# Point mutations in a minibinder against a Verrucomicrobiaceae DUF4878 domain-containing protein

Target sequence: MLAVSVSLSGCGSKKHKSPEAVFEAAKSAMADEDMEGFMNCLTPESQDLLAGAMVMLGTMMKGLAALGGEDADAQQSMSKIGKVLEDHGLTEDAMKKMEGADESDPASAMKRLVEPVKDKAAFVGDMFEVFSGMEDGAAVQKDFQFKGTLKDIKIDGDSASAVLEDGGTSDPFQFKKVKGSWLIHLDPSELAGGFPGN

Starting binder sequence: GRRGDSSLLSRYFRLRRDIAEAVENYGDPEDRADLARKLFRRFPRLFRALVRLLSNLSSDPDIADAIFELLADFLDDTERDLRRAQ

Folding the sequences together gives this model.
């Protein structure tokens, strides 16, 4: 048996060798509607941001279920969300332990909210599936796509920047190398002052 | 700039408590069901707005602030509607 059958190069890998590699992995995950795979392309800080948003959305929807009374569709959706929250450590007890926390910094606030969650990518993936079931699937699929070509990639140590060009728009794109893997970073303000061309 | 008088996290927990109190004290089941339907319609729209931000990661130079503003607006709107219903 050759070891080649267990080698995973570039496709679905959790280690990305370059900014280009992680961008293509994220683009592929979006095309496959694989939110967990997309999340795995993000820095831990970016995962905290998105997972924290999902905690807020999910827990608010669950709380409103009791207010909503007997609406069957709302109750079914609330039950699905409640199961995802519980499966990922966001129990009523965990939420009670967080009450009274006062993190004025938004990034710290999101990190605080997701502390019980062991696998942020899996959690967001599960929440995405529940929320997508509540929408027109074609509309969500259309919005969840990632197009364009990276240009002007500039690597400086464990940081990188690029420009995403898509049909006449030109937008900044940011990356960080974390534990040997390039990941997409959603806070480009850290990079704007540190690279040539500014 | 400041994002308001209290932190996003503090506002979030306060609203969670206010919802729980409304469940205990809300009187008319039909009015309660109507309120819940209005609030439930916000979630799919908010989710789609978030998905659009994810799909356009670089279209907003501070995507984190855009997400926080979206969440803050959602909390404010929900709190306002909950308070008016009582």
């Amino acid at each position: 048996m050759l070891a080649v059958s267990v080698s995973l190069s570039g496709c679905g890998s959790k280690k990305h060798k370059s900014p280009e590699a992680v961008f293509e992995a994220a683009k592929s995950a979006m095309a496959d509607e694989d939110m967990e795979g997309f999340m795995n392309c993000l820095t831990p800080e970016s995962q905290d941001l998105l997972a924290g948003a999902m905690v807020m959305l999910g827990t608010m929807m669950k709380g409103l279920a009791a207010l909503g009374g007997e609406d069957a569709d709302a109750q079914q959706s609330m039950s699905k969300i409640g199961k995802v929250l519980e499966d990922h450590g966001l129990t009523e007890d965990a939420m009670k332990k967080m009450e009274g926390a006062d993190e004025s910094d938004p990034a710290s606030a999101m990190k605080r909210l997701v502390e019980p969650v062991k696998d942020k990518a899996a959690f967001v993936g599960d929440m995405f599936e529940v929320f997508s079931g509540m929408e027109d699937g074609a509309a969500v699929q259309k919005d969840f796509q990632f197009k364009g070509t990276l240009k002007d990639i500039k690597i400086d140590g464990d940081s990188a920047s690029a420009v995403l060009e898509d049909g006449g728009t030109s937008d900044p794109f940011q990356f960080k190398k974390v534990k040997g893997s390039w990941l997409i970073h959603l806070d480009p303000s850290e990079l704007a002052g540190g690279f040539p061309g500014n | 700039g400041r994002r308001g008088d209290s932190s996003l996290l503090s506002r979030y927990f306060r609203l969670r408590r206010d919802i729980a109190e409304a469940v205990e004290n809300y009187g008319d089941p039909e009015d309660r069901a109507d309120l819940a339907r209005k609030l439930f319609r916000r979630f799919p729209r908010l989710f789609r707005a978030l998905v659009r931000l994810l799909s356009n990661l670089s279209s907003d130079p501070d995507i984190a602030d855009a997400i926080f503003e979206l969440l803050a607006d959602f909390l404010d709107d929900t709190e306002r509607d909950l308070r008016r219903a009582q």

All structures and effects below came from computational prediction, without laboratory measurement.

## 1. Y12F

Binder Tyr12, in helix 1, touched target Met56, Met60, Met95 and Leu113 and hydrogen-bonded to Thr59. Predicted affinity with Y12F was similar to that of the starting design, which remained the reference for comparison. Phenylalanine kept the packing, suggesting that the hydroxyl was dispensable.

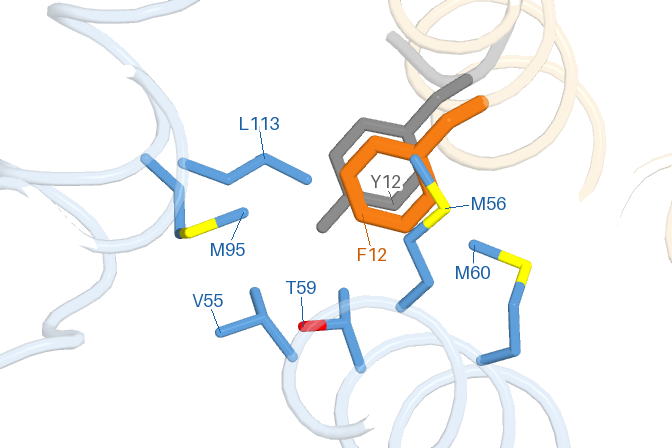
Y12F near target Met56, Thr59 and Met60, with the old side chain gray, the new orange and target residues blue. Here and below, any dashes link polar atoms that lie close in one sampled model; the description keeps to bonds found in a majority of the models.

## 2. L71F

Binder Leu71, in helix 3, rested on target Ala53 and Met56. When L71F was applied, modelled binding weakened. The ring also reached target Leu57, but binder Phe68 lost target Leu49, so the added bulk may have disturbed nearby packing.

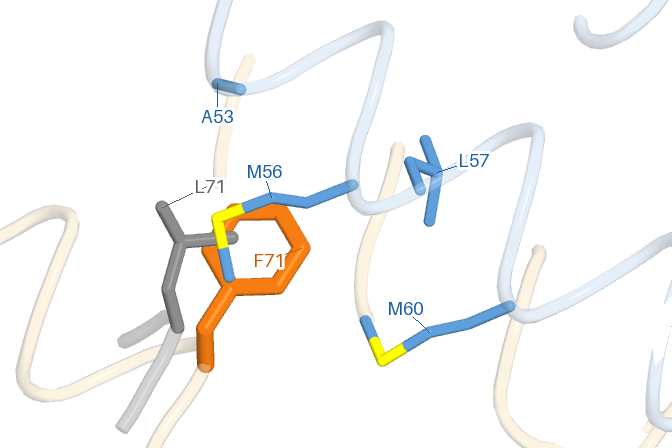
L71F with target Ala53, Met56 and Leu57.

## 3. I19V

Binder Ile19, in helix 1, contacted target Met60, Gly63 and Leu64. The I19V mutation was predicted to be inconsequential. Valine gave up only Met60, which other binder residues probably covered adequately.

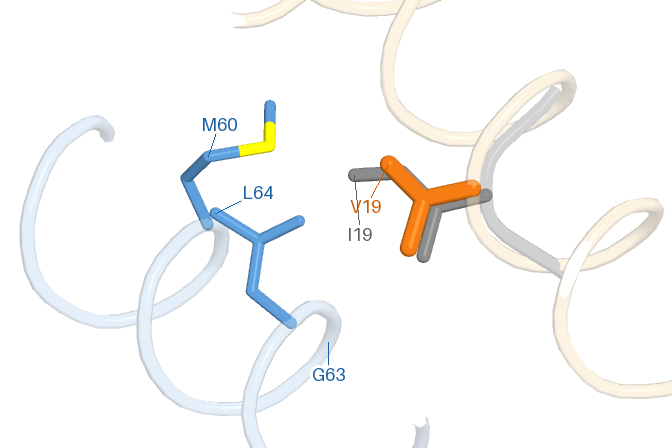
I19V with target Met60, Gly63 and Leu64.

## 4. R48E

Binder Arg48, in helix 2, lay against target Glu135 and formed a salt bridge with Asp143. Introducing R48E was predicted to weaken binding greatly. Glutamate touched only target Val140, and binder Val51 and Ser55 also lost contact with target Asp143. An attraction had probably become a repulsion.

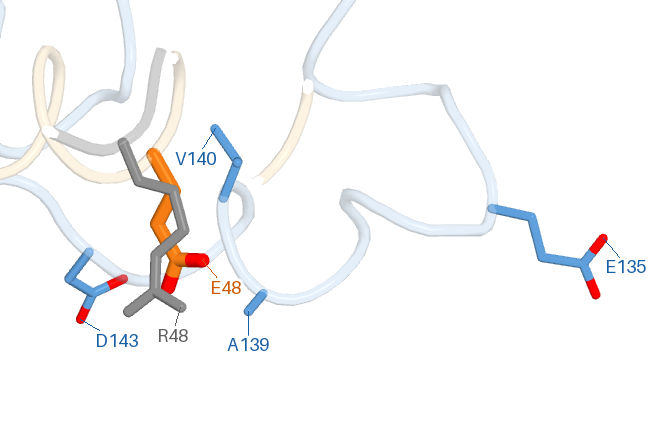
R48E with target Glu135, Val140 and Asp143.

## 5. R48Q

R48Q replaced the same partner of target Asp143 with a neutral amide. This mutant was expected to bind worse, though less severely than R48E. Glutamine met target Val140 and formed no salt bridge, suggesting that the positive charge itself mattered.

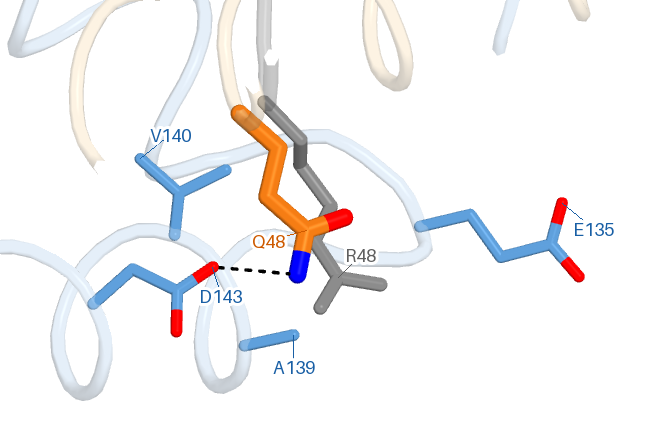
R48Q with target Glu135, Val140 and Asp143.

## 6. R16F

Binder Arg16, in helix 1, made salt bridges with target Glu92 and Glu99 and touched Met95. Computed affinity with R16F fell far below the reference. Phenylalanine contacted only target Thr59. A rigid, nonpolar ring probably suited these acidic surroundings poorly.

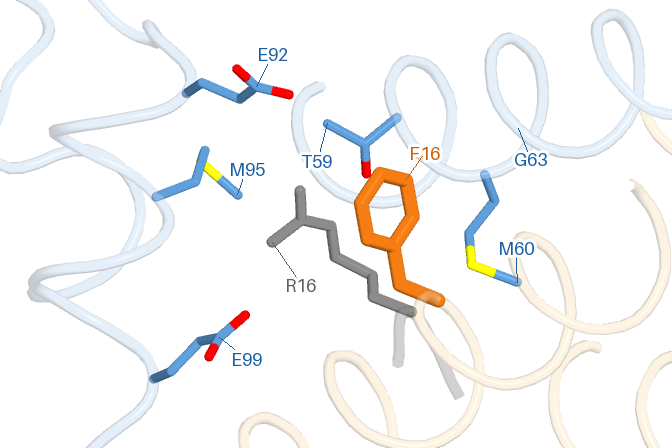
R16F with target Thr59, Glu92, Met95 and Glu99.

## 7. F43I

Binder Phe43, in helix 2, sat among target Leu57, Met60, Met61 and Leu64. When F43I was applied, predicted binding strengthened, and the mutant became the reference. Isoleucine contacted target Met61 and Phe131, while binder Phe47 gained target Leu57. The smaller hydrophobic side chain may have let the helix settle more favorably against this nonpolar surface.

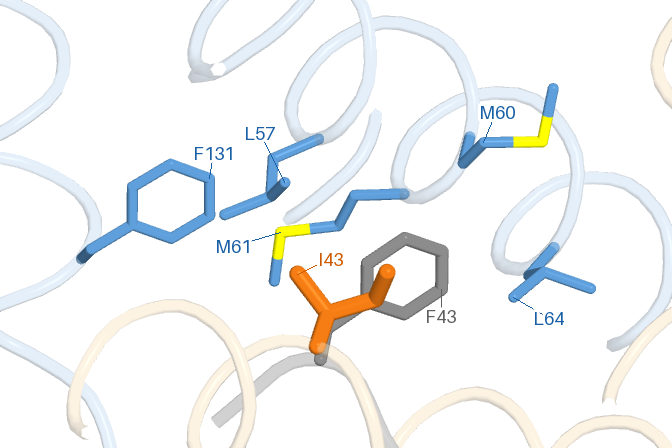
F43I with target Leu57, Met61, Leu64 and Phe131.

## 8. F40R

Binder Phe40, in helix 2, touched target Met61, Leu64, Ala65 and Ser77. F40R was predicted to be beneficial and joined F43I in the reference. Arginine kept most of that packing, reached target Ala74 and formed a salt bridge with Asp71, although binder Arg16 lost its bridge to target Glu99. A flexible chain with a charged tip may fit this edge of the hydrophobic surface better than a ring.

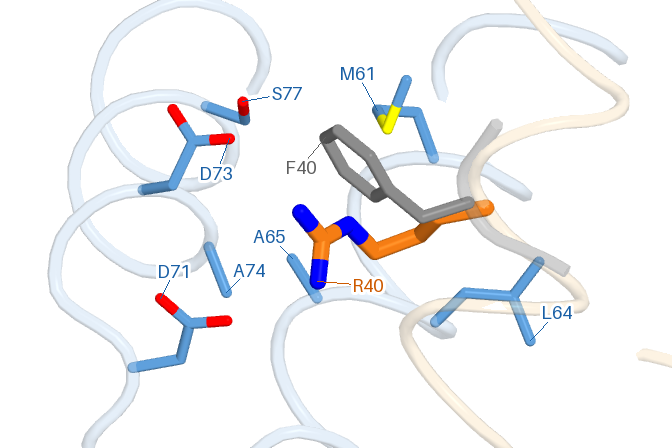
F40R with target Met61, Leu64, Asp71 and Ala74.

## 9. P61M

Binder Pro61, at the start of helix 3, had no persistent target contact. Introducing P61M left modelled binding about the same. Methionine found no lasting partner either, which probably explained the result.

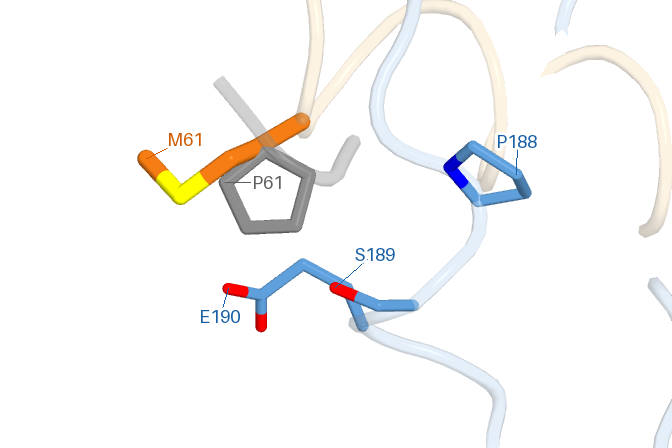
P61M with target Pro188, Ser189 and Glu190.

## 10. R16K

In the reference, binder Arg16 now touched target Met60 and Met95 without salt bridges. With R16K in place, the binder was expected to bind about equally well. Lysine retained only the Met60 contact. Taken with R16F, this suggested that a flexible, positive side chain mattered more than any particular pairing.

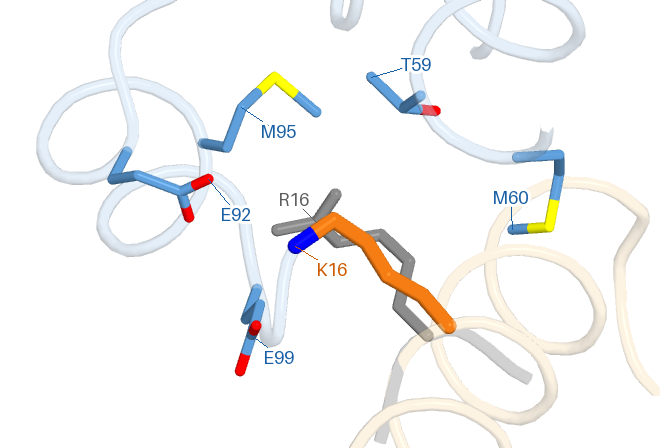
R16K with target Met60, Glu92, Met95 and Glu99.

## 11. D60K

Binder Asp60, in the loop before helix 3, did not consistently touch the target. Predicted affinity with D60K showed no real departure from the reference. Lysine also stayed free, probably making the charge reversal tolerable. Elsewhere, binder Arg16 regained its bridge to target Glu92.

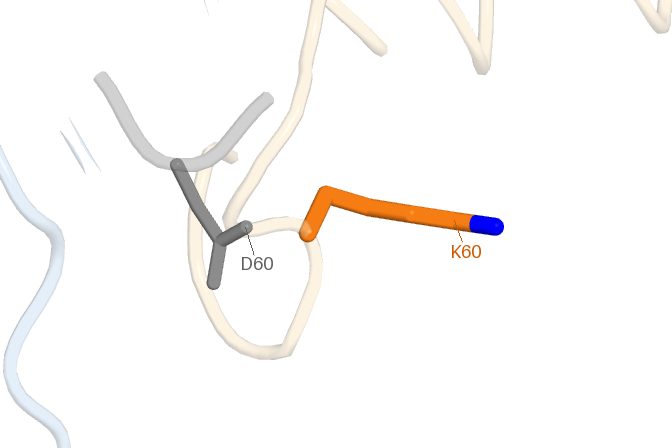
D60K, with the old binder overlaid on the new pose and no target residue near enough to draw.

## 12. D60Y

D60Y replaced the same unengaged aspartate with an aromatic residue. When it was applied, computed binding weakened. Tyr60 made a backbone hydrogen bond with target Asp171, while binder Arg32 lost its bond to the backbone of target Leu67 and helix 1 contacts rearranged. The new loop contact may have shifted the binder at a cost elsewhere.

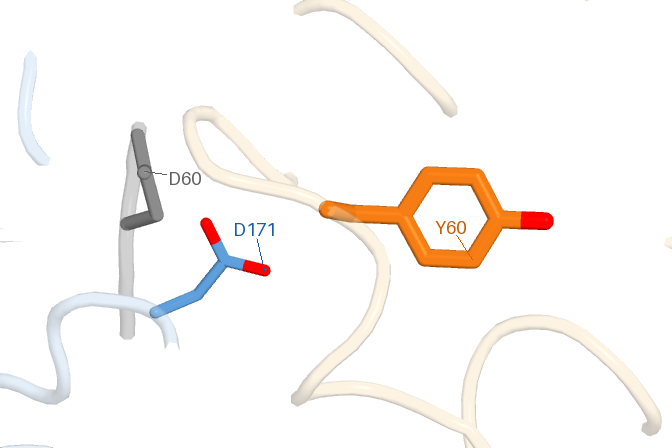
D60Y near target Asp171, with the old binder overlaid on the new pose.

## 13. L9M

Binder Leu9, in helix 1, lay against target Ala101, Glu103, Ala109 and Leu113. The prediction for L9M was neutral. Methionine kept these contacts and added target Arg112, so either hydrophobic chain appeared to fill the site.

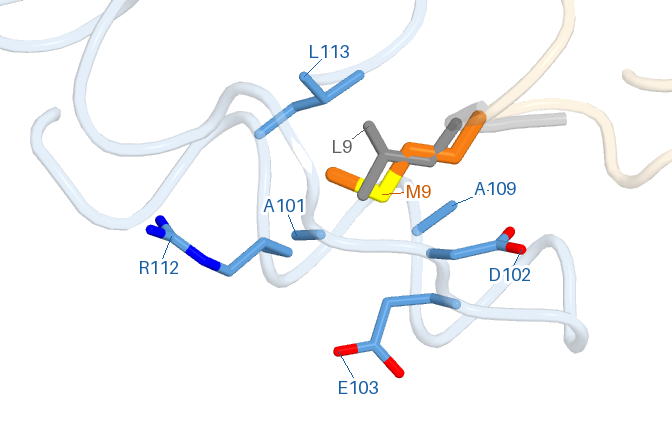
L9M with target Ala101, Ala109, Arg112 and Leu113.

## 14. R40L

Binder Arg40 touched target Met61, Leu64, Ala65 and Ala74 and paired with Asp71. Introducing R40L barely changed predicted binding, and the reference kept arginine. Leucine held only Met61 and Leu64, so the earlier gain probably owed more to replacing phenylalanine than to the salt bridge.

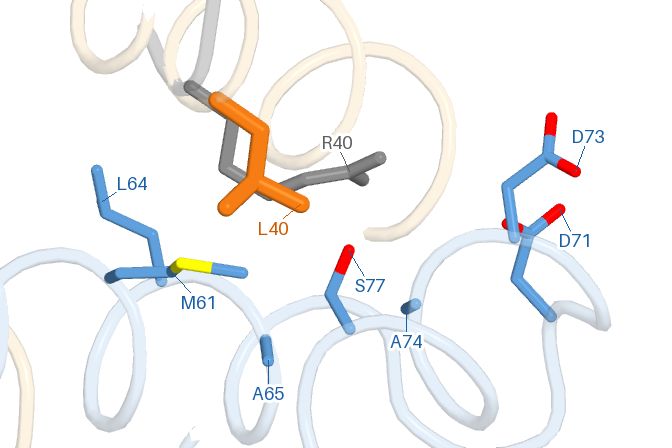
R40L with target Met61, Leu64 and Asp71.

## 15. F68L

Binder Phe68, in helix 3, contacted target Leu49, Pro106 and Met110. With F68L in place, binding was expected to resemble that of the reference. Leucine lost Met110, but the remaining hydrophobic packing apparently sufficed.

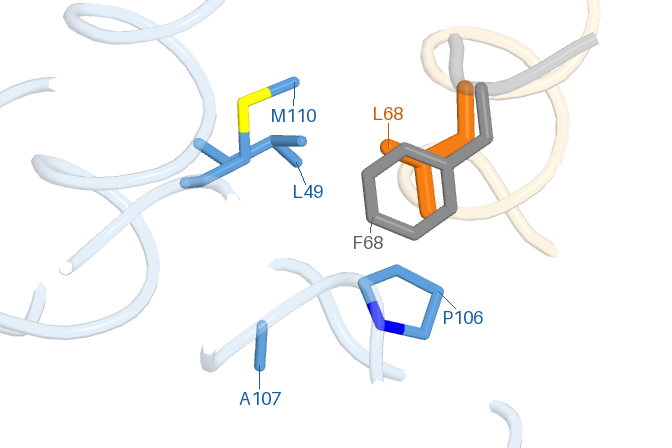
F68L with target Leu49, Pro106 and Met110.

## 16. S58G

Binder Ser58, in the loop after helix 2, had no stable target partner in the reference. Computed affinity with S58G was essentially unchanged. Glycine only grazed target Asp171, Pro172 and Phe173, and the serine side chain had probably contributed little.

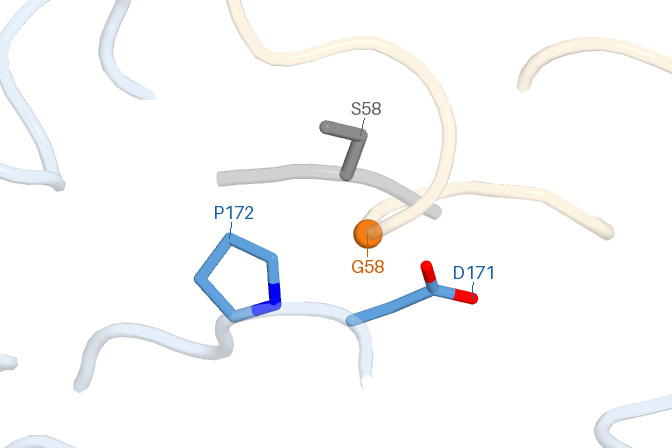
S58G with target Asp171 and Pro172.

## 17. L57I

Binder Leu57, in the same loop, nestled against target Phe38, Phe146 and Phe173. When L57I was applied, modelled binding held steady. Isoleucine kept only Phe173, and the contacts did not explain why this loss was tolerated.

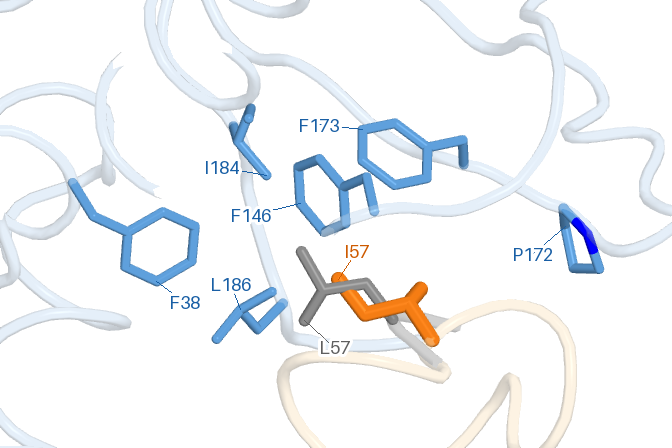
L57I with target Phe38, Phe146 and Phe173.

## 18. R32M

Binder Arg32, in helix 2, leaned on target Leu67 and hydrogen-bonded to its backbone. R32M was predicted to be detrimental. Methionine kept the packing but lost the bond, and binder Arg40 and Pro44 lost target Ala65 and Met61, respectively. The bond may have anchored this end of the helix.

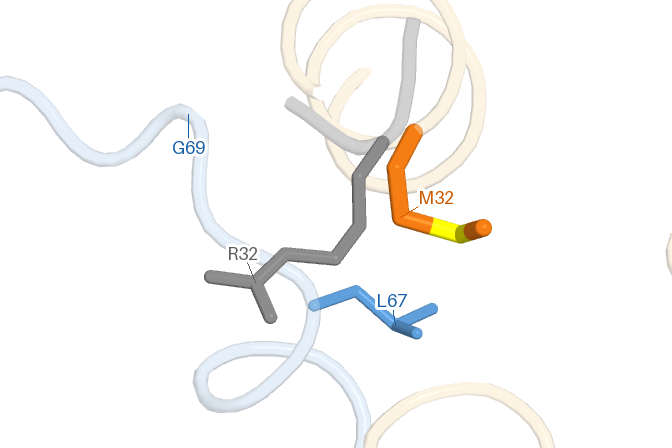
R32M with target Leu67 and Gly69.

## Final design and target preferences

The best design carried F40R+F43I and was predicted to bind far better than the starting binder, with a confidently modelled interface.

Final binder sequence: GRRGDSSLLSRYFRLRRDIAEAVENYGDPEDRADLARKLRRRIPRLFRALVRLLSNLSSDPDIADAIFELLADFLDDTERDLRRAQ

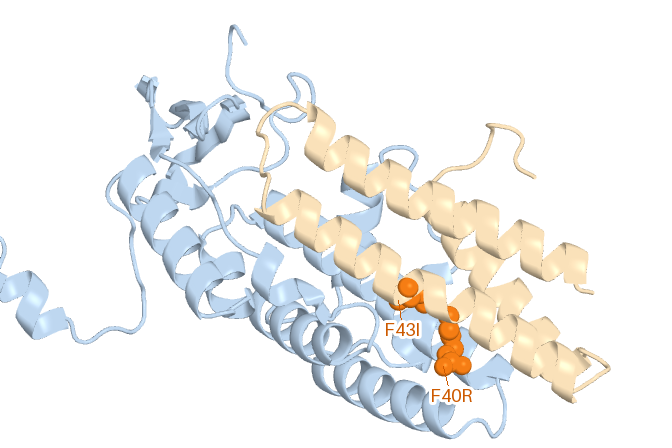
The final complex, with the target pale blue, the binder pale orange and the F40R+F43I side chains as orange spheres.

The predictions favored broad hydrophobic packing supported by a few polar contacts. Binder Tyr12, Ile43, Phe47 and Leu71 covered the methionine-rich target helix around Met56 and Met60, although Phe47 was never varied. In the binder, position 43 favored isoleucine and position 40 arginine or leucine over phenylalanine. Arginine was preferred at position 48, facing target Asp143, and at position 32, facing the backbone of target Leu67. Position 16 accepted arginine or lysine, and positions 9, 12, 19, 57 and 68 tolerated similar hydrophobic residues.

The predictions disfavored phenylalanine at binder positions 16 and 71, tyrosine at 60, methionine at 32, and removing or, above all, reversing the positive charge at 48.